The target is a bacterial universal stress protein.

Target sequence: MVKYTHILVASDFTDNSGMVIKKAEELAKQMGSHLSLLHVVEPLPGYGYAFVGSAEIELQLVEEAKRQLAKLGKQLNVKDNDQYVEVGPTKIEITRVAEEIGADLIIVGSHGRHGLSNLLGSTANAVIHNADCDVLTVRLKDKI

Starting antibody Fv, with its heavy (H:) and light (L:) chains each numbered sequentially: VH: QVQLQQPGAELVKPGASVKLSCKASGYTKTGNIMHWVKQRPGHGLEWIGEINLRKDKANYNEKIQKKATLTADKSSSTAFMQLSSLTSEDSAVYYCARRLSGPGLSVWGAGTTVTVSS VL: DILLTQSPAILSVSPGERVSFSCRASQSVDMLLHWYQQRTNGSPRLLIKYYFILLSGIPSRFSGSGSGTDFTLSINSVESEDIANYYCQQDYKYPLTFGSGTKLEIK

In silico complex, binder last:
Amino acid sequence: MVKYTHILVASDFTDNSGMVIKKAEELAKQMGSHLSLLHVVEPLPGYGYAFVGSAEIELQLVEEAKRQLAKLGKQLNVKDNDQYVEVGPTKIEITRVAEEIGADLIIVGSHGRHGLSNLLGSTANAVIHNADCDVLTVRLKDKI
Amino acid sequence: QVQLQQPGAELVKPGASVKLSCKASGYTKTGNIMHWVKQRPGHGLEWIGEINLRKDKANYNEKIQKKATLTADKSSSTAFMQLSSLTSEDSAVYYCARRLSGPGLSVWGAGTTVTVSS
Amino acid sequence: DILLTQSPAILSVSPGERVSFSCRASQSVDMLLHWYQQRTNGSPRLLIKYYFILLSGIPSRFSGSGSGTDFTLSINSVESEDIANYYCQQDYKYPLTFGSGTKLEIK
């Protein structure tokens, strides 16, 4: 029986991302898999906005994302070398990172911050169609 | 810090083959894909192909039909490109390149100048 | 193959002038367009990724803009060290392609 050896989980740091991360941790423990964490900082060329001083703002966003991912990594016992912060379109960066690090399973939420929807979110949909490995979408629920 | 080391020059005869090397030094979390780019004198840049150093899987530019063969040695972090049946049109600088974070080729070798002459 | 058309082939400007480089794709490349500088006898150097994101260490006088098919690289005050060829490149679809380049000269 083939087991997943390297799981990549993407986090957007929302309240719902805790459910996605918890599922990834449980699966990694059950299978003895290596676990990597990814957060993608999306550039916003804007709705009539550009990032004001955009290189500096991007740098600040990247550093904050690294800090948040480090906290999450400590909780999950995921080392710094297995934590990734990338800049670009989320739907592209998830599959690109998975390919480059050799992940054989990608874990994402079924939809983002859009709330109620039976539709698969644009990120999850793109990852499913473009990934060279298996993709698990974690169904997001309201939770107390 | 990641660096790519390439030999400086190769002089070869028409019809021969040459094997160009590109050795990566330094570690990166991502960027396990080595790209190869050709530049003829007075011309622009032409993508030859790429190879995933960990999966040993290559993708090629179909316009460079079967001229190049990409291979990799995982243990030495070295990529190779063999060019076969060389003609004067193969005289060029051949770069290897890779990315560090995100897209775009942010790390380039110094290039190997291949001269095909009788 | 996605064709990237750069114009003009040569830009000749005085120091301190603003200059713009054009790159047009034969079809949409989404955000997946990047800009490189290549000085004489040098390797290409990535300046801008995702058409507008400046790489660390690149002077702030460089900027990028555009969308989909039409992209622009700008230098708001040209300096002598900016003499080089400039190439756009897409990685939206295989094969990866580069534009034909624009040479920047200083009068």

All structures and outcomes here are computed rather than measured, so real binding may differ.

## Step 1: H:Lys29

Q: H:Lys29→Pro: good idea or bad idea for binding?

A: Neither, really; predicted binding holds steady. In CDR-H1, the lysine hydrogen-bonds to the backbone of target Asp80 and Gln83 and rests against Asn81 and Tyr84. Proline keeps only the Tyr84 contact, so those bonds seem dispensable. The parent, our best design so far, stays.

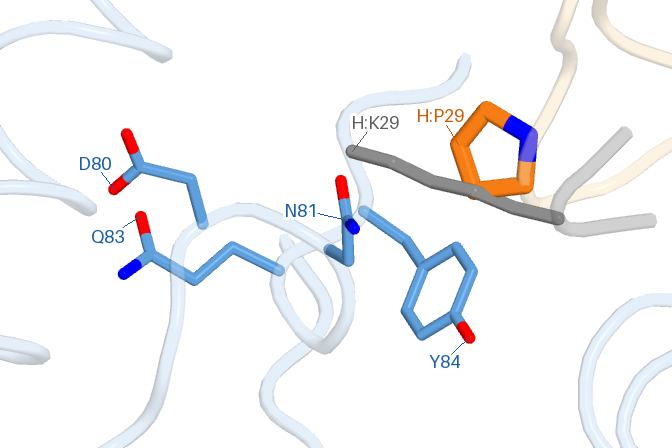
H:Lys29→Pro beside target Asp80, Asn81, Gln83 and Tyr84, with the old side chain gray, the new one orange and the target blue. Only one of the repeated predictions is pictured each time, with dashes for its possible hydrogen bonds; only those that persist from model to model count as bonds in the text.

## Step 2: H:Lys29 again

Q: What does H:Lys29→Ser do to affinity?

A: Nothing meaningful, by prediction. Serine loses both bonds and only grazes target Asn81 and Tyr84, while L:Lys49 gains a hydrogen bond to the backbone of target Val87. The lysine stays.

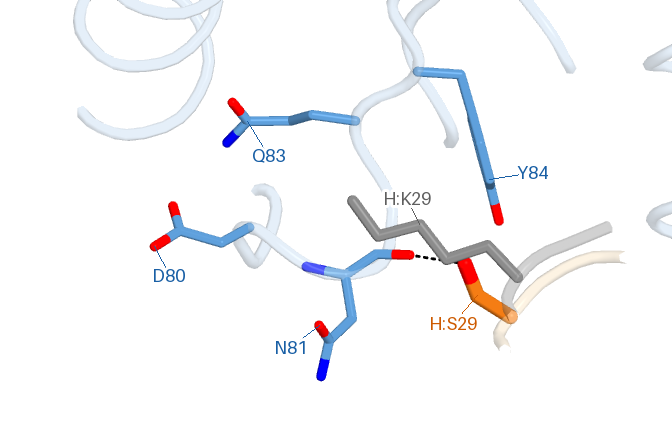
H:Lys29→Ser near target Asp80, Asn81, Gln83 and Tyr84.

## Step 3: H:Pro103

Q: Estimate whether H:Pro103→Arg improves, impairs or maintains binding.

A: It is predicted to improve it. This CDR-H3 proline hardly reaches target Val87, Glu93 and Arg96, whereas arginine lies against Ile92, probably helped by its length. L:Asp30 also gains a salt bridge with target Lys91, and the L:Lys49 bond to Val87 appears again. This becomes the parent.

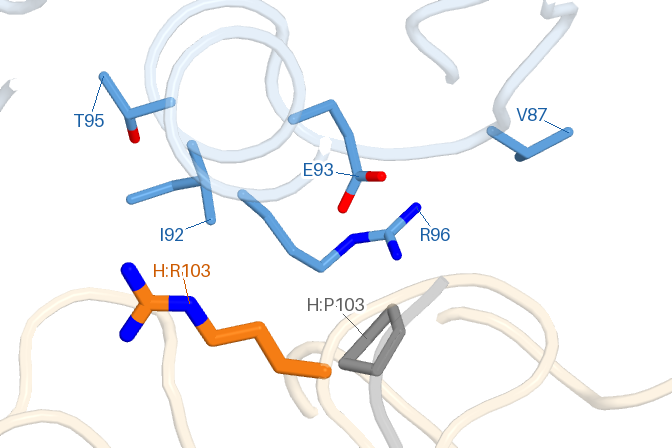
H:Pro103→Arg among target Val87, Ile92, Glu93, Thr95 and Arg96.

## Step 4: H:Asn32 and H:Ile33

Q: How would binding shift with H:Asn32→Gln and H:Ile33→His?

A: We would expect no real shift. In CDR-H1, asparagine bonds to the backbone of target Glu100; with glutamine, the bond to Glu100 comes from the binder's backbone instead. Isoleucine brushes target Glu99, and histidine just brushes both glutamates. The pair is not kept.

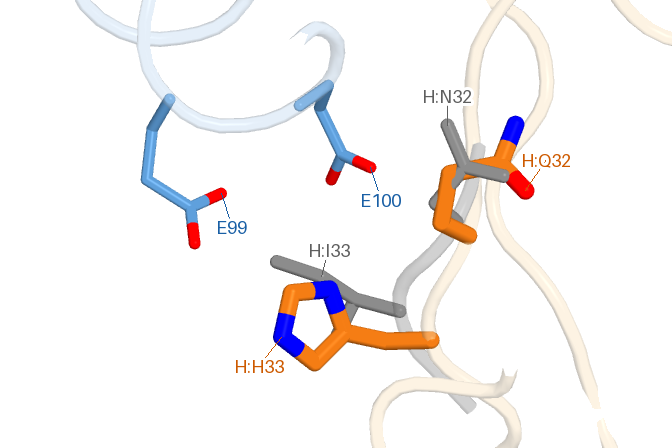
H:Asn32→Gln and H:Ile33→His beside target Glu99 and Glu100.

## Step 5: H:Ile33 and H:Leu100

Q: With H:Ile33→His and H:Leu100→Val, is the binder stronger or weaker?

A: Stronger, as modelled. Histidine again only skims target Glu99 and Glu100, and neither leucine nor valine in CDR-H3 holds a steady contact. Elsewhere, H:Asn32 adds a backbone bond to target Glu100 and L:Ile53 meets Gly88, but H:Arg99 loses its salt bridge to Glu100 and H:Ser101 its bond to Glu86. These contacts do not explain the gain. Both mutations carry forward.

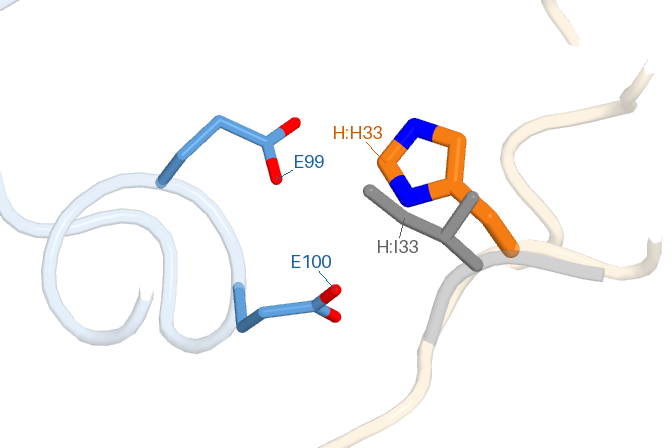
H:Ile33→His beside target Glu99 and Glu100.

## Step 6: H:Arg103

Q: Is H:Arg103→Tyr a good idea or a bad one?

A: Neither; computed affinity is about the same. Tyrosine covers target Ile92 and Arg96, as arginine does in this parent, suggesting that reach matters here more than charge. H:Ser101 regains its bond, while H:Asn32 and H:Arg54 each lose one to the target backbone. Arginine stays.

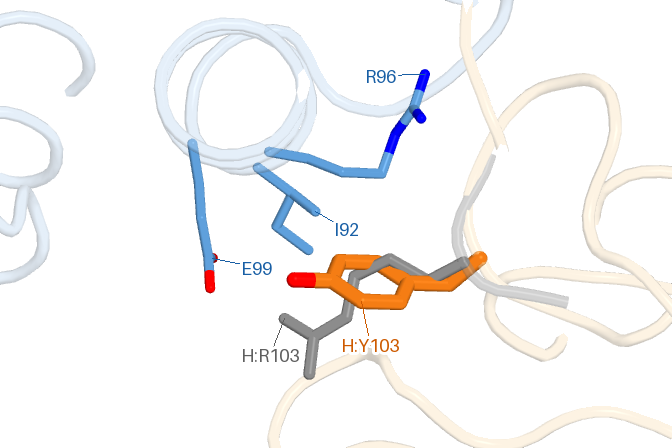
H:Arg103→Tyr with target Ile92, Arg96 and Glu99.

## Step 7: L:Met31 and L:Asp91

Q: What do L:Met31→Glu and L:Asp91→Asn do to affinity?

A: They raise it, in the prediction. Glutamate in CDR-L1 rests on target Pro89 just as methionine does, and the CDR-L3 position makes no lasting contact with either side chain. The visible gains are in the heavy chain: H:His33 settles against target Glu99, and H:Arg99 forms salt bridges with Glu99 and Glu100. The benefit may be indirect, and we cannot credit either mutation alone. Both join the parent.

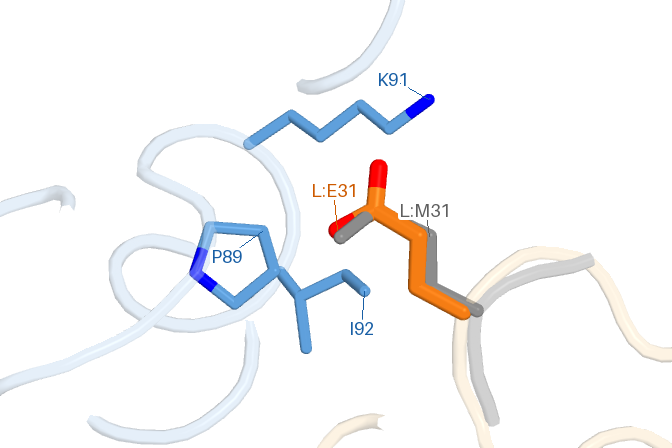
L:Met31→Glu near target Pro89, Lys91 and Ile92.

## Step 8: H:Thr30 and L:Phe52

Q: Do H:Thr30→Glu and L:Phe52→Tyr improve, impair or maintain binding?

A: They are expected to maintain it. In CDR-H1, glutamate keeps threonine's contacts with target Tyr84 and Glu100 and adds a salt bridge to Arg96, but approaches the like-charged Glu86. In CDR-L2, phenylalanine covers target Pro43, Leu44 and Pro45; tyrosine gives up Leu44 and bonds to the Pro43 backbone. Gains and costs may cancel, and the parent stays.

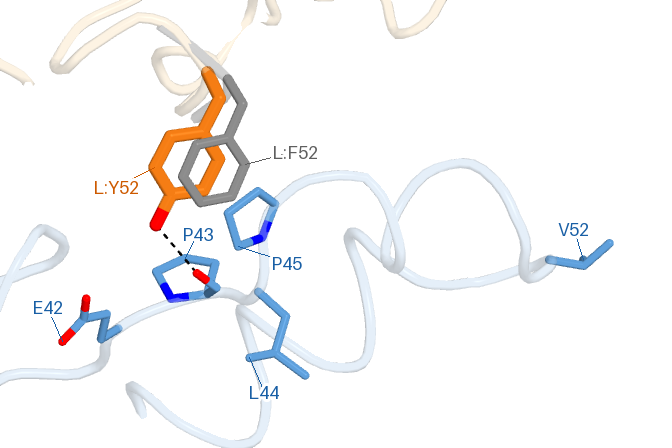
L:Phe52→Tyr with target Glu42, Pro43, Leu44, Pro45 and Val52.

## Step 9: H:Asn32 and L:Phe52

Q: How would binding respond to H:Asn32→Leu with L:Phe52→Val?

A: It is predicted to weaken. Leucine lies against target Glu99 and Glu100 and keeps its own backbone bond, but cannot make asparagine's side-chain bond. Valine loses phenylalanine's hold on the target's Pro43 loop, presumably being too short. H:Asn52 and H:Arg54 also lose bonds to target Glu99. Either mutation could be responsible, and neither is kept.

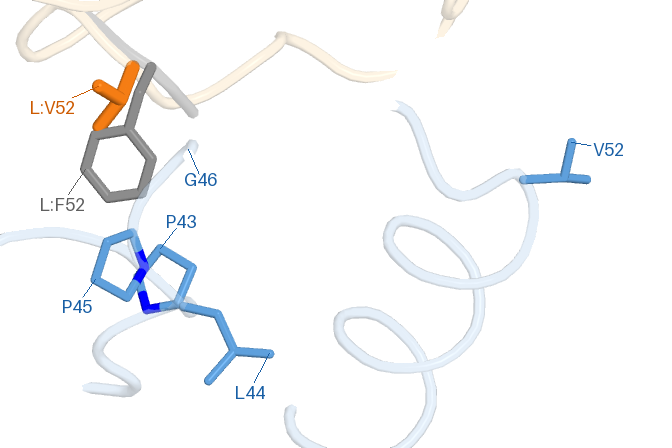
L:Phe52→Val near target Pro43, Leu44, Pro45, Gly46 and Val52.

## Step 10: H:Lys29 and L:Lys49

Q: Would H:Lys29→Gly plus L:Lys49→Ser give a stronger or weaker binder?

A: Much weaker, by prediction. Glycine loses all of H:Lys29's contacts, and serine loses the framework lysine's bond to the backbone of target Val87. Despite new contacts from H:Thr30, the H:Arg99 salt bridge to target Glu99 goes too. Since H:Lys29 tolerated earlier replacements, we may suspect L:Lys49, though glycine could also loosen CDR-H1. Both lysines stay.

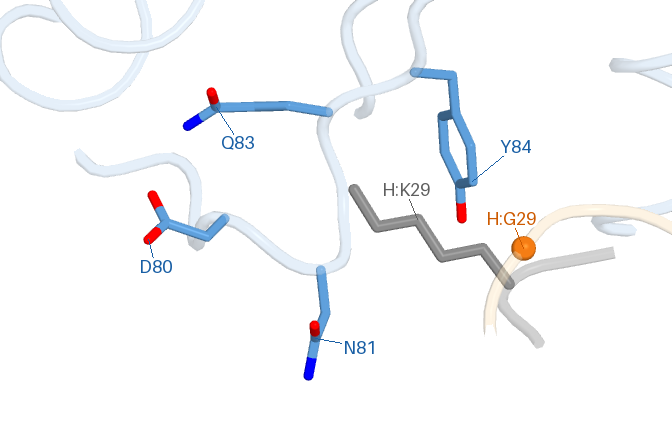
H:Lys29→Gly near target Asp80, Asn81, Gln83 and Tyr84.

## Step 11: H:Tyr27

Q: H:Tyr27→Phe: good or bad for binding?

A: Neither; modelled binding holds steady. Removing the hydroxyl removes this CDR-H1 residue's hydrogen bond to target Asn81, leaving only a glancing contact. Tyrosine stays.

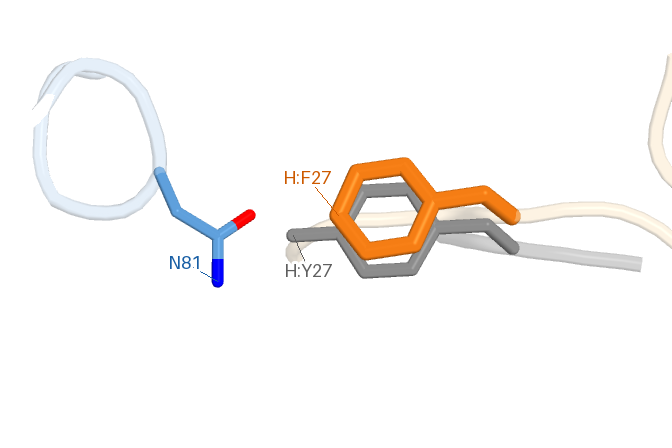
H:Tyr27→Phe beside target Asn81.

## Step 12: H:Tyr27 again

Q: What does H:Tyr27→Lys do to affinity?

A: Very little, as computed. Lysine loses the bond to target Asn81 and finds no other steady partner, so the ring seems as dispensable as the hydroxyl. The parent is unchanged.

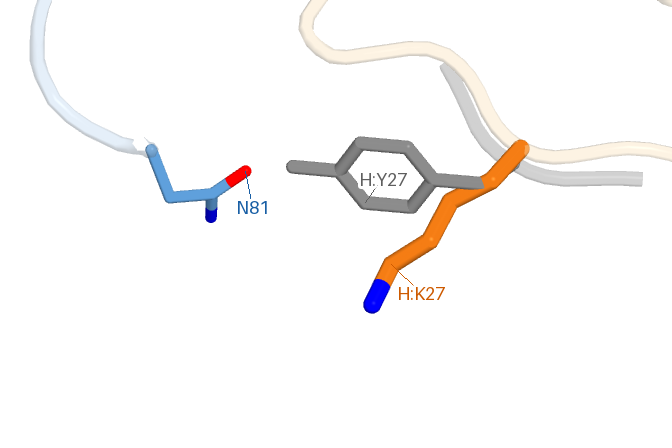
H:Tyr27→Lys near target Asn81.

## Step 13: L:Phe52 and L:Ile53

Q: Estimate the effect of L:Phe52→Leu with L:Ile53→Val.

A: They are expected to maintain binding. Leucine gives up target Leu44 but still covers Pro43 and Pro45, while valine keeps isoleucine's Pro43 contact and adds Val87. Both remain hydrophobic, which probably suits these nonpolar partners. The parent stays.

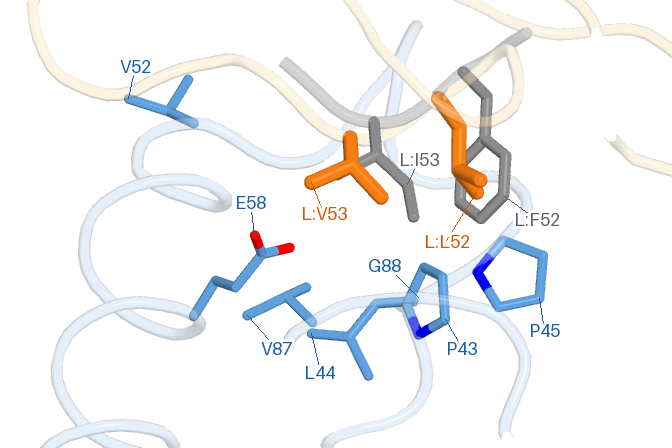
L:Phe52→Leu and L:Ile53→Val with target residues including Pro43, Leu44, Pro45 and Val87.

## Step 14: L:Ile53

Q: How would binding shift with L:Ile53→Ser?

A: It is predicted to weaken sharply. Isoleucine sits against target Pro43, which the small, polar serine scarcely reaches. With only one mutation here, and valine tolerated in the previous pair, we can infer that this CDR-L2 position needs a branched or similarly hydrophobic side chain. Isoleucine stays.

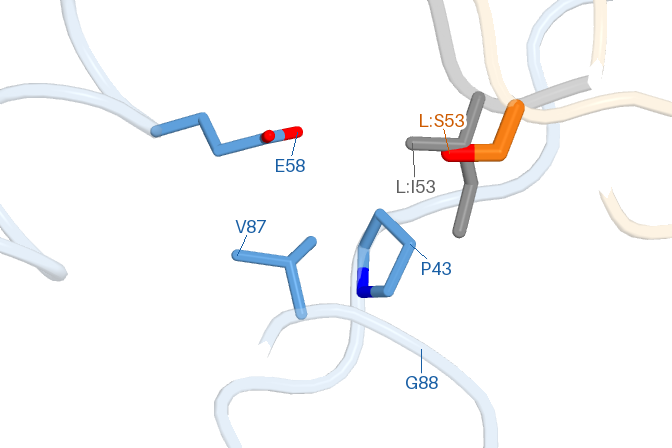
L:Ile53→Ser near target Pro43, Glu58, Val87 and Gly88.

## Step 15: H:Thr30 and L:Tyr50

Q: If we make H:Thr30→Ile and L:Tyr50→Met, is the binder stronger or weaker?

A: Far weaker, as modelled. Isoleucine keeps threonine's contacts and adds target Val97. The CDR-L2 tyrosine spans target Gly88, Pro89, Ile92 and Glu93 and hydrogen-bonds to Glu93; methionine reaches only Val87 and Gly88. H:Arg103 gains a salt bridge to Glu93, but L:Lys49 loses its bond, and H:Arg99 loses target Glu99 and nears the like-charged Arg96. Losing tyrosine is the likelier cause, though the pair cannot be separated. Neither is kept.

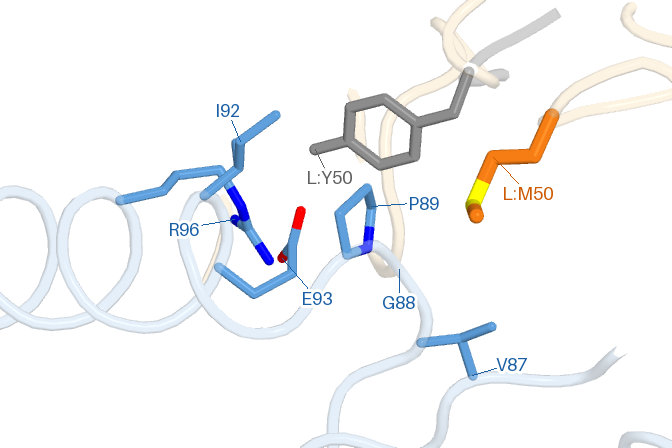
L:Tyr50→Met among target Val87, Gly88, Pro89, Ile92, Glu93 and Arg96.

## What the predictions favor

The best design comes from step 7 and is predicted to bind far better than the start. It carries H:Ile33→His, H:Leu100→Val, H:Pro103→Arg, L:Met31→Glu and L:Asp91→Asn.

Final sequences: VH: QVQLQQPGAELVKPGASVKLSCKASGYTKTGNHMHWVKQRPGHGLEWIGEINLRKDKANYNEKIQKKATLTADKSSSTAFMQLSSLTSEDSAVYYCARRVSGRGLSVWGAGTTVTVSS VL: DILLTQSPAILSVSPGERVSFSCRASQSVDELLHWYQQRTNGSPRLLIKYYFILLSGIPSRFSGSGSGTDFTLSINSVESEDIANYYCQQNYKYPLTFGSGTKLEIK

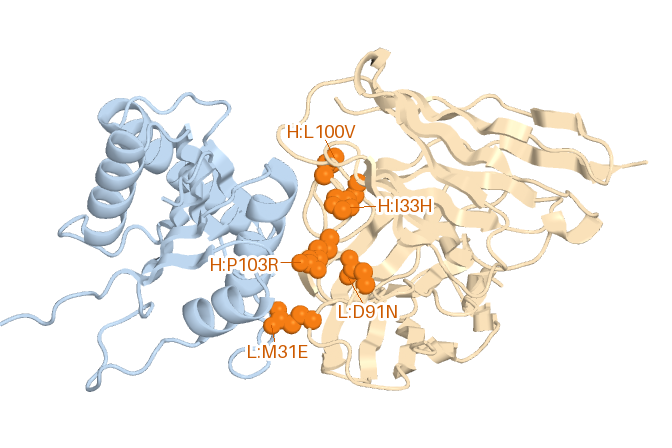
The final complex, with the target pale blue, the binder pale orange and the side chains that differ from the start as orange spheres.

At the target's Pro43 loop, the predictions favor hydrophobic cover: isoleucine or valine at L:53, and a ring or leucine at L:52. Along target Val87 to Glu93, they favor keeping L:Lys49 for its backbone bond and L:Tyr50 for its broad ring and hydroxyl, although each was changed only in a pair.

On the target helix, Ile92 and Arg96 suit a long or large side chain at H:103, and Lys91 pairs with L:Asp30. Target Glu99 and Glu100 take hydrogen-bonding and positive partners: H:Asn32, H:His33, H:Asn52, H:Arg54 and H:Arg99. By contrast, the bonds from H:Tyr27 and H:Lys29 appear optional.

Above all, the predictions argue against a small polar residue at L:53. They also discourage, less certainly, shrinking L:Lys49, L:Tyr50 or L:Phe52 until it loses its target partners.